# Side-chain swaps in a minibinder against a Dongia PAS domain-containing protein

## The starting design

The starting design was a 79-residue minibinder, modelled with its second and third helices against a PAS domain-containing protein from Dongia. Nothing here was measured: all structures and binding effects are computational predictions.

Target sequence: MIEVTPPGDPDWLVQMPADVQALYRYWDARRGARRMPARSDLDPAEMKPYLAGLMLIDVVPDERLYVYRLVGTREVALRGMDPTGRPVEGNTIHPDSSHALRNYDQVVLSQAPWYDNTPFLAADQRIMSLEAIFLPLSTNGEDVDKILVYAAYQSVDPMPDVSLSW

Starting binder sequence: QKEKKKAKLEYLARKIEELEALTSSGDTRFEVEILQRFLRKAQELADSDDDDDDYDFDFDIAYEDAIEFVEYLYREAQQ

Predicted structure:
């Protein structure tokens, strides 16, 4: 039985960076009484502070499962390539994409916000933390059809040569 | 609304050209390539015959991100 009750505020929210909290609050306001907002409930003009770190993921009904629809300029710069149009599997910033796929699976299954700050080793042996929030979107209120992802790099400082702001 | 998108794209293209002229040494070559890619994405979305709300959303995201990025780089180049 799949839980259909709309989620309350996640326990982890108050410990997040301020911009992650603000984006969650925006998503929460746009859904109102529904479990999830539709993509059409979101307005890019109201999301300007997040756009460079933002990704939009299509949840597709084929073997790809998750496809990059939009990837912000900071994410492109960090990756050195623009993965838009490609499946998430095999195209994540970490060489092992299974971690990212588990995050997307959890968001789809729970139909609720998800957060990940799992550290990983960068190529220069520094520990990097990508603080990412995953916010589900649904046109029909029953199926997650898009996932809004925002990665708020924090100055954990294993990556001094990565620009985290514009 | 195609006319408004065309005006935005012309403005963005001009700003990228101005940035290139200021930084002709190649110091920002990678950043300029990102901007040119975003311009092409926005142009393709604007040229679609579909009046699809998803294309309008995608256009707005790509344009607003690119314009803020080019303006940031322009300010950096003048310092």
């Amino acid at each position: 039985m799949i839980e259909v009750t709309p989620p309350g505020d996640p326990d982890w929210l108050v410990q997040m960076p301020a911009d992650v909290q603000a984006l969650y609050r925006y998503w929460d306001a746009r859904r109102g009484a529904r479990r999830m907002p539709a993509r059409s409930d979101l307005d890019p003009a109201e999301m300007k502070p997040y756009l460079a770190g933002l990704m939009l993921i299509d949840v597709v009904p084929d073997e790809r499962l998750y496809v990059y629809r939009l990837v912000g300029t900071r994410e492109v710069a960090l990756r050195g390539m623009d993965p838009t149009g490609r499946p998430v599997e095999g195209n994540t910033i970490h060489p092992d994409s299974s971690h990212a796929l588990r995050n997307y699976d959890q968001v789809v299954l729970s139909q609720a916000p998800w957060y990940d700050n799992t550290p990983f080793l960068a190529a220069d042996q520094r520990i990097m933390s990508l603080e990412a929030i995953f916010l589900p979107l649904s046109t029909n209120g029953e199926d997650v059809d898009k996932i809004l992802v925002y990665a708020a790099y924090q100055s954990v400082d294993p990556m001094p040569d990565v620009s985290l702001s514009w | 609304q195609k006319e408004k998108k065309k005006a935005k794209l012309e403005y963005l293209a001009r700003k990228i050209e101005e940035l290139e002229a200021l930084t002709s040494s190649g110091d920002t070559r990678f950043e300029v390539e990102i901007l040119q890619r975003f311009l092409r994405k926005a142009q393709e979305l604007a040229d679609s015959d579909d009046d699809d709300d998803d294309y309008d959303f995608d256009f707005d995201i790509a344009y607003e991100d690119a314009i803020e990025f080019v303006e940031y780089l322009y300010r950096e180049a003048q310092q």

On the binder's second helix, Phe30, Ile34 and Phe38 covered the target's surface from Gly72 to Gly80, while Arg37 and Lys41 formed salt bridges with target Asp82. On the third helix, Asp54 and Asp58 faced a basic patch made by target Arg39 and Arg69, and Phe57 and Ile61 rested against target Pro44 and Leu70. Further along, binder Glu64 paired with target Lys48, Asp65 hydrogen-bonded to target Thr73, and Phe69 and Tyr72 met target Trp166.

Each mutant was built on, and compared with, the best design so far, called the template. Swapped residues always belong to the binder.

## Asp54 to Met and Asp65 to Gln

Changing Asp54 to Met and Asp65 to Gln was strongly disfavored by the calculation. Asp54 had formed salt bridges with target Arg39 and Arg69, and Asp65 had hydrogen-bonded to target Thr73, including its backbone. Both swaps removed a negative charge, and the mutant could not be placed reliably, so either might have been responsible.

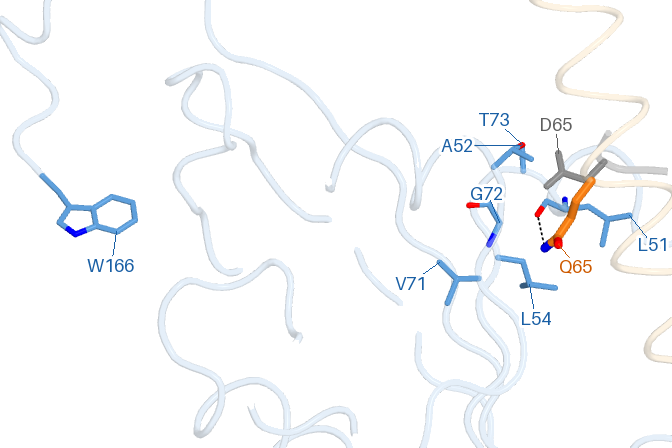
Asp65 to Gln near target Leu51, Gly72 and Thr73, with the old side chain gray, the new one orange and target residues blue. Throughout, dashed lines are the polar contacts of just the one model drawn; only those that persist from model to model count as bonds in the text.

## Phe30 to Leu and Lys41 to Glu

With Phe30 swapped to Leu and Lys41 to Glu, the modelled interaction got much weaker, and no dependable binding arrangement emerged. Leucine offered less surface than the ring that had covered target Ala77 and Gly80. Glutamate probably repelled target Asp82, the lysine's former partner.

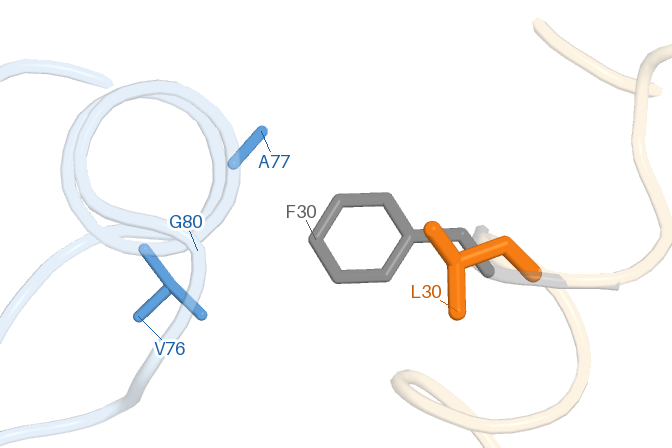
Phe30 to Leu, laid onto the template's pose, beside target Val76, Ala77 and Gly80.

## Phe38 to Met and Asp58 to Glu

Swapping Phe38 to Met and Asp58 to Glu left the prediction about level. Methionine still touched target Thr73 but no longer Gly72, and glutamate preserved the salt bridge to target Arg69 and the contact with Leu70. Binder Arg37 lost its hold on target Asp82 without an evident net cost. The starting design remained the template.

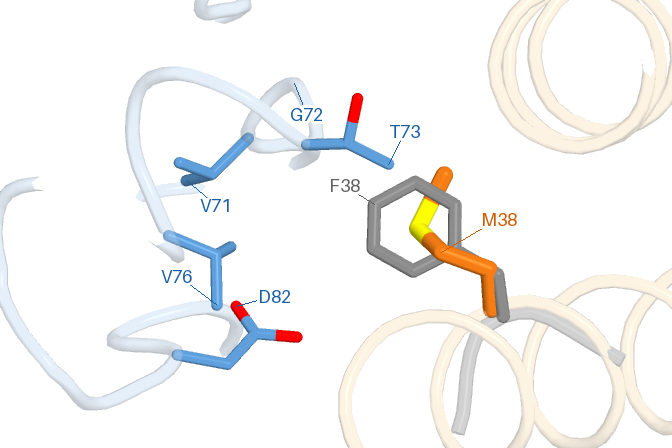
Phe38 to Met among target Gly72, Thr73 and Val76.

## Asp54 to Ser and Glu64 to Asp

The mutant carrying Asp54 to Ser and Glu64 to Asp came out far behind in the prediction, with its position uncertain. Serine could not replace the charge that had paired with target Arg39 and Arg69. Aspartate kept the charge at position 64, but may have been too short to lie along target Lys48 as glutamate had.

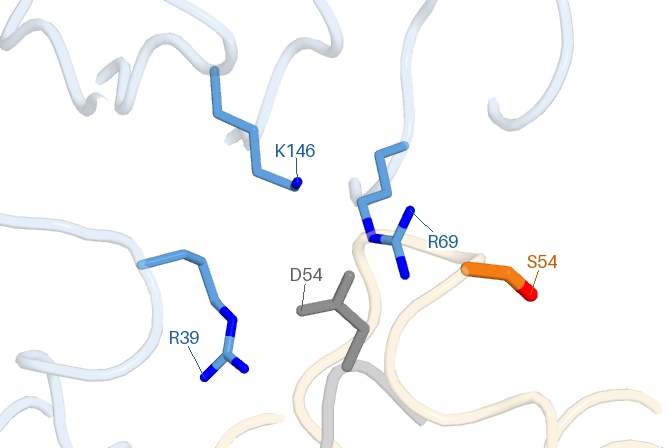
Asp54 to Ser, laid onto the template's pose, near target Arg39, Arg69 and Lys146.

## Phe30 to Tyr and Asp65 to Pro

The calculation heavily disfavored Phe30 to Tyr with Asp65 to Pro and found no trustworthy placement. Tyrosine added a hydroxyl to the ring lying over target Ala77 and Gly80. Proline removed the side chain that hydrogen-bonded to target Thr73 and may also have distorted the binder's third helix.

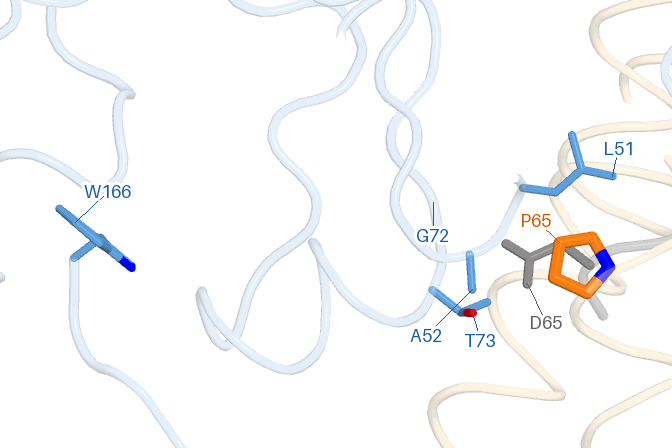
Asp65 to Pro beside target Leu51, Gly72 and Thr73.

## Lys41 to Met and Glu64 to Asp

Lys41 to Met together with Glu64 to Asp made the modelled interaction far weaker. Methionine offered no good polar partner for target Asp82, and the acid facing target Lys48 was again shortened. The mutant's placement was too uncertain to show which contacts survived.

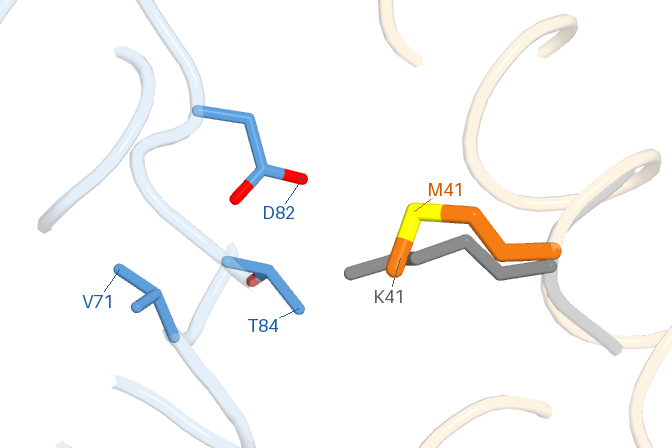
Lys41 to Met, laid onto the template's pose, near target Val71, Asp82 and Thr84.

## Arg37 to Leu and Phe57 to His

Replacing Arg37 with Leu and Phe57 with His put the mutant far behind in the prediction, without a settled binding mode. Leucine could not form arginine's salt bridge to target Asp82. Phe57 had nestled among target Arg39, Leu42, Pro44 and Leu70, a largely nonpolar site that probably suited the smaller, more polar histidine less well.

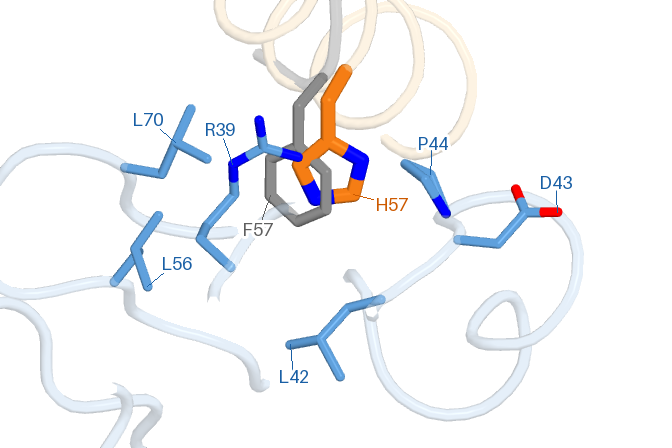
Phe57 to His, laid onto the template's pose, among target Arg39, Leu42, Pro44 and Leu70.

## Phe38 to Asn and Asp65 to Leu

Phe38 to Asn combined with Asp65 to Leu was sharply disfavored by the calculation, and the mutant could not be positioned with confidence. Both swaps bordered target Thr73. The short asparagine may have reached too little of that surface, while leucine's side chain could make none of aspartate's hydrogen bonds.

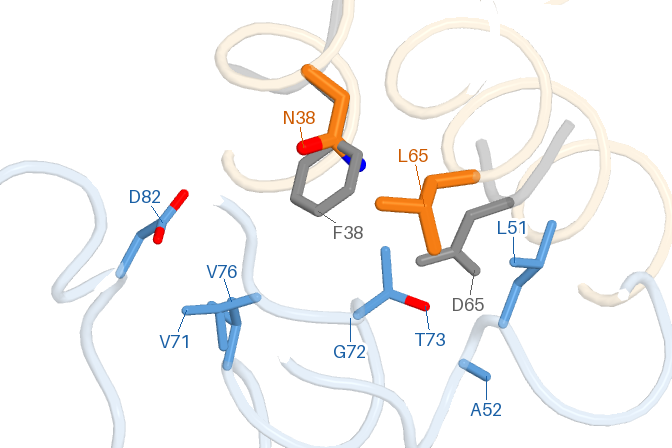
Phe38 to Asn and Asp65 to Leu around target Leu51, Gly72, Thr73 and Val76.

## Asp54 to Gln and Asp65 to Gln

When Asp54 and Asp65 were both swapped to Gln, the modelled interaction got much weaker and the arrangement became uncertain. Glutamine can hydrogen-bond, but it is neutral and longer than aspartate. Polarity alone was apparently insufficient at the target's arginine patch, at its Thr73, or at both.

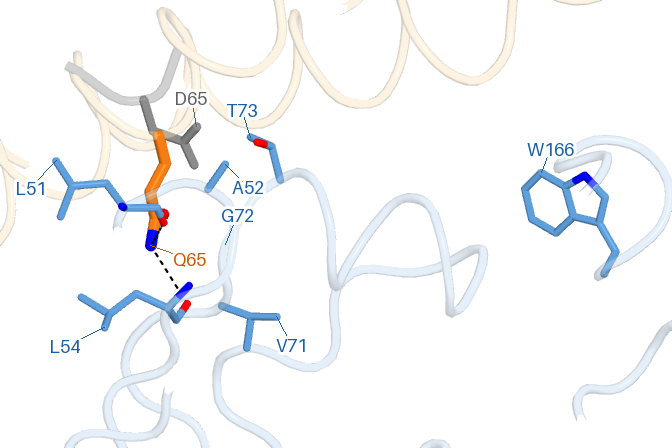
Asp65 to Gln near target Ala52, Gly72 and Thr73.

## Phe38 to Lys and Lys41 to Gln

Swapping Phe38 to Lys and Lys41 to Gln was strongly favored by the calculation. Where phenylalanine had rested on target Gly72 and Thr73, lysine hydrogen-bonded to the backbone of target Val71. Gln41 traded the salt bridge with target Asp82 for a hydrogen bond and also touched target Thr84. Elsewhere, target Arg39 switched a salt bridge from binder Asp53 to Asp58, and binder Ile61 lost contact with target Leu51.

The new pair plausibly matched this polar edge of the site better, although neither swap was tested alone. This mutant became the template.

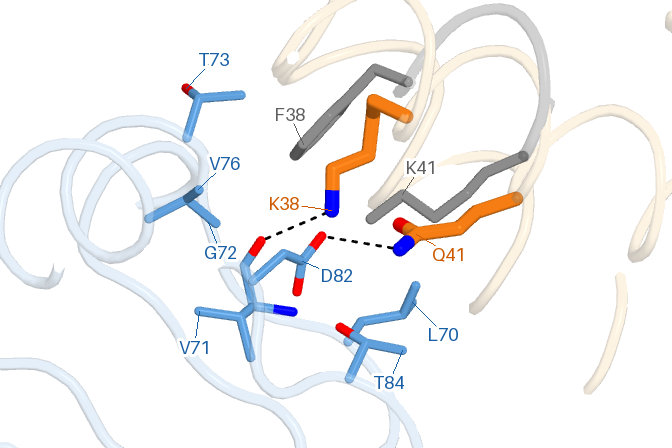
Phe38 to Lys and Lys41 to Gln near target Val71, Thr73, Asp82 and Thr84.

## Arg37 to Gln and Gln41 to Lys

With Arg37 changed to Gln and Gln41 returned to Lys, the mutant fell far behind in the prediction and had no reliable placement. Arg37 had lain against target Asp82, and Gln41 had engaged both Asp82 and Thr84. Net charge was unchanged, suggesting that the arrangement of side chains here mattered more than their total charge.

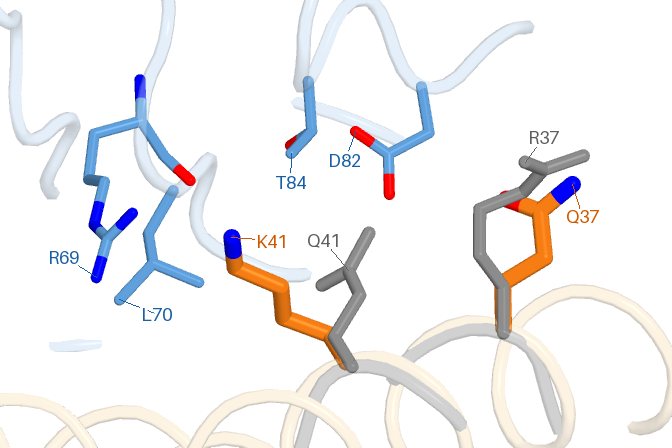
Arg37 to Gln and Gln41 to Lys, laid onto the template's pose, near target Asp82 and Thr84.

## Asp58 to Leu and Ile61 to Ala

The modelled interaction got stronger with Asp58 to Leu and Ile61 to Ala. Leucine gave up salt bridges to target Arg39 and Arg69 but lay against Arg69 and Leu70. Alanine, though smaller, still touched target Pro44 and Leu70. Binder Lys38 gained contact with target Thr73 and a salt bridge to Asp82, and binder Asp53 gained a backbone hydrogen bond with target Arg39.

Nonpolar contact at 58 and reduced bulk at 61 may together have let the helices seat better. Both swaps were carried into the new template.

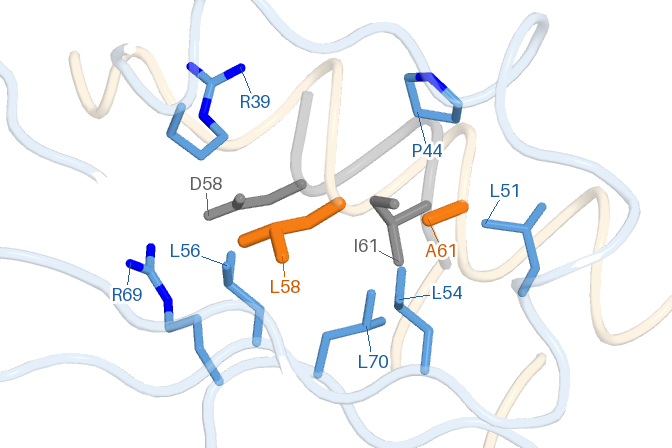
Asp58 to Leu and Ile61 to Ala near target Arg39, Pro44, Arg69 and Leu70.

## Asp60 to Ala and Glu64 to Tyr

Asp60 to Ala with Glu64 to Tyr was neither favored nor disfavored by the calculation. Alanine kept the contact with target Pro44. Tyrosine gave up the salt bridge to target Lys48 but spread across Pro44, Ala45 and Lys48, perhaps compensating through added surface. Binder Lys38 lost its salt bridge to target Asp82, and the template was retained.

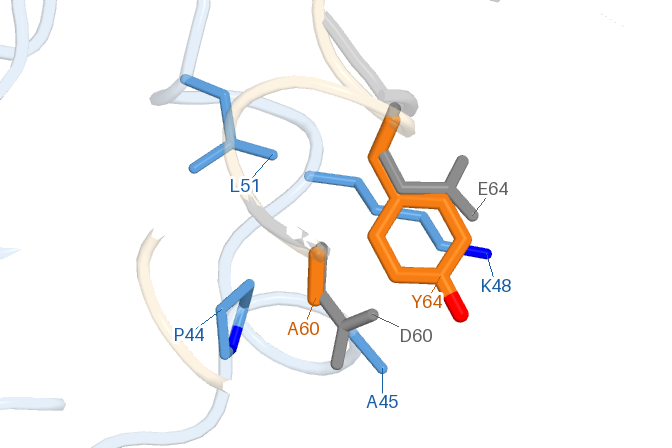
Asp60 to Ala and Glu64 to Tyr beside target Pro44, Ala45 and Lys48.

## Glu64 to Tyr and Phe69 to Leu

Pairing Glu64 to Tyr with Phe69 to Leu produced essentially no predicted change. Tyrosine again covered target Pro44, Ala45 and Lys48, and leucine reached target Thr73 and Trp166 as phenylalanine had, so a ring seemed unnecessary at 69. The binder lost Lys38's salt bridge to target Asp82 and Gln41's contact with target Thr84. Neither swap was kept.

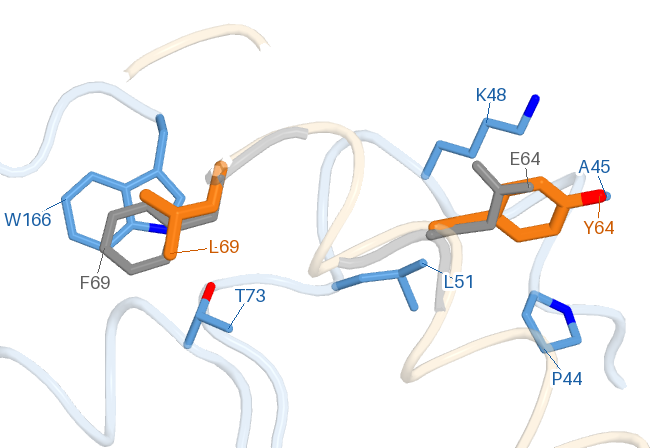
Glu64 to Tyr and Phe69 to Leu near target Ala45, Lys48, Thr73 and Trp166.

## Arg37 to Asn and Asp60 to Ala

The mutant with Arg37 to Asn and Asp60 to Ala came out even in the prediction. Asparagine replaced the salt bridge to target Asp82 with a hydrogen bond, and alanine still touched target Pro44, although binder Glu64 no longer lay against target Lys48. A positive charge at 37 thus appeared dispensable in this template, which stayed unchanged.

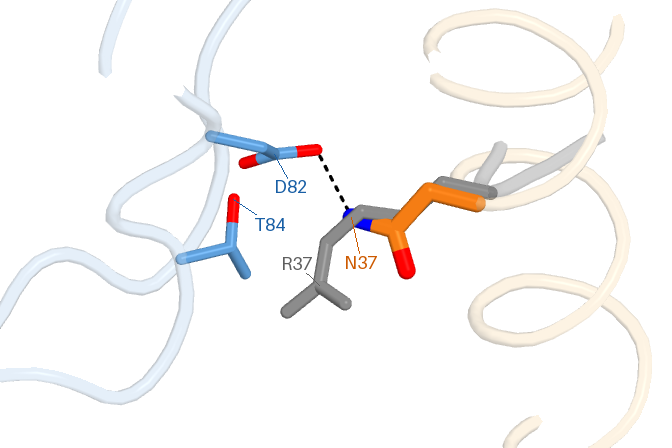
Arg37 to Asn beside target Asp82 and Thr84.

## Phe30 to Met and Ile34 to Lys

Changing Phe30 to Met and Ile34 to Lys greatly weakened the modelled interaction. Methionine made no lasting contact where the ring had covered target Ala77 and Gly80. Lysine only grazed Ala77, whereas isoleucine had fitted against target Thr73, Val76 and Ala77. Binder Arg37, Gln41 and Phe69 also lost contacts, suggesting that this hydrophobic pair had steadied the wider interface.

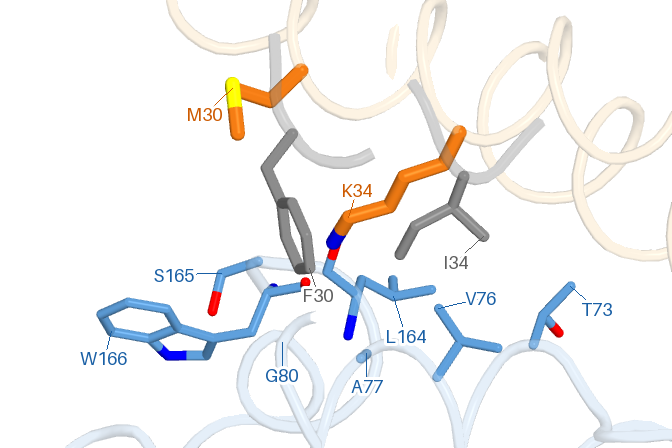
Phe30 to Met and Ile34 to Lys near target Thr73, Val76, Ala77 and Gly80.

## Asp54 to Phe and Asp65 to Asn

Asp54 to Phe with Asp65 to Asn was strongly disfavored by the calculation, leaving the binding mode unresolved. In the template, Asp54 paired with target Arg39, Arg69 and Lys146, despite lying near the target's own Asp58. Phenylalanine could form no such salt bridges. Asparagine kept the shape of Asp65 beside target Thr73 but lacked its charge, and its effect could not be separated from the other swap's.

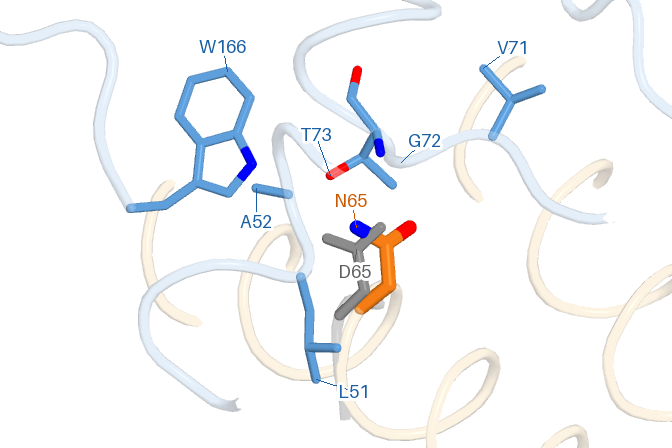
Asp65 to Asn, laid onto the template's pose, beside target Leu51, Gly72 and Thr73.

## The best design and what the target wants

The best design carried Phe38 to Lys, Lys41 to Gln, Asp58 to Leu and Ile61 to Ala. It came out far ahead of the start in the prediction, with a confidently modelled interface.

Final binder sequence: QKEKKKAKLEYLARKIEELEALTSSGDTRFEVEILQRKLRQAQELADSDDDDDDYDFLFDAAYEDAIEFVEYLYREAQQ

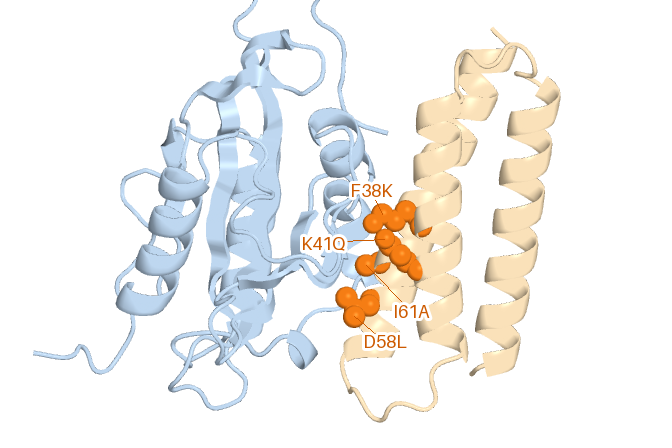
The whole final complex, with the target pale blue, the binder pale orange and side chains that differ from the start as orange spheres.

Because swaps always came in pairs, preferences at single positions are inferences. The predictions favored aspartate at binder position 54, facing target Arg39, Arg69 and Lys146, and at 65, hydrogen-bonding to target Thr73. Every mutant that replaced either fell far behind.

They also favored nonpolar cover: binder Phe30 and Ile34 over the target's surface from Thr73 to Gly80, and Phe57 against target Leu42, Pro44 and Met47. Beside target Leu70, the calculation preferred leucine at 58 with a small alanine at 61. Around target Val71, Asp82 and Thr84, it preferred lysine at 38 with glutamine at 41, accompanied by arginine or asparagine at 37.

Alanine at 60, tyrosine at 64 and leucine at 69 were tolerated without predicted gain. The predictions argued against removing either key aspartate, replacing Phe30, putting charged or polar groups at 34 or 57, shortening Glu64 to aspartate, and facing target Asp82 with acidic or purely nonpolar side chains at 37 or 41.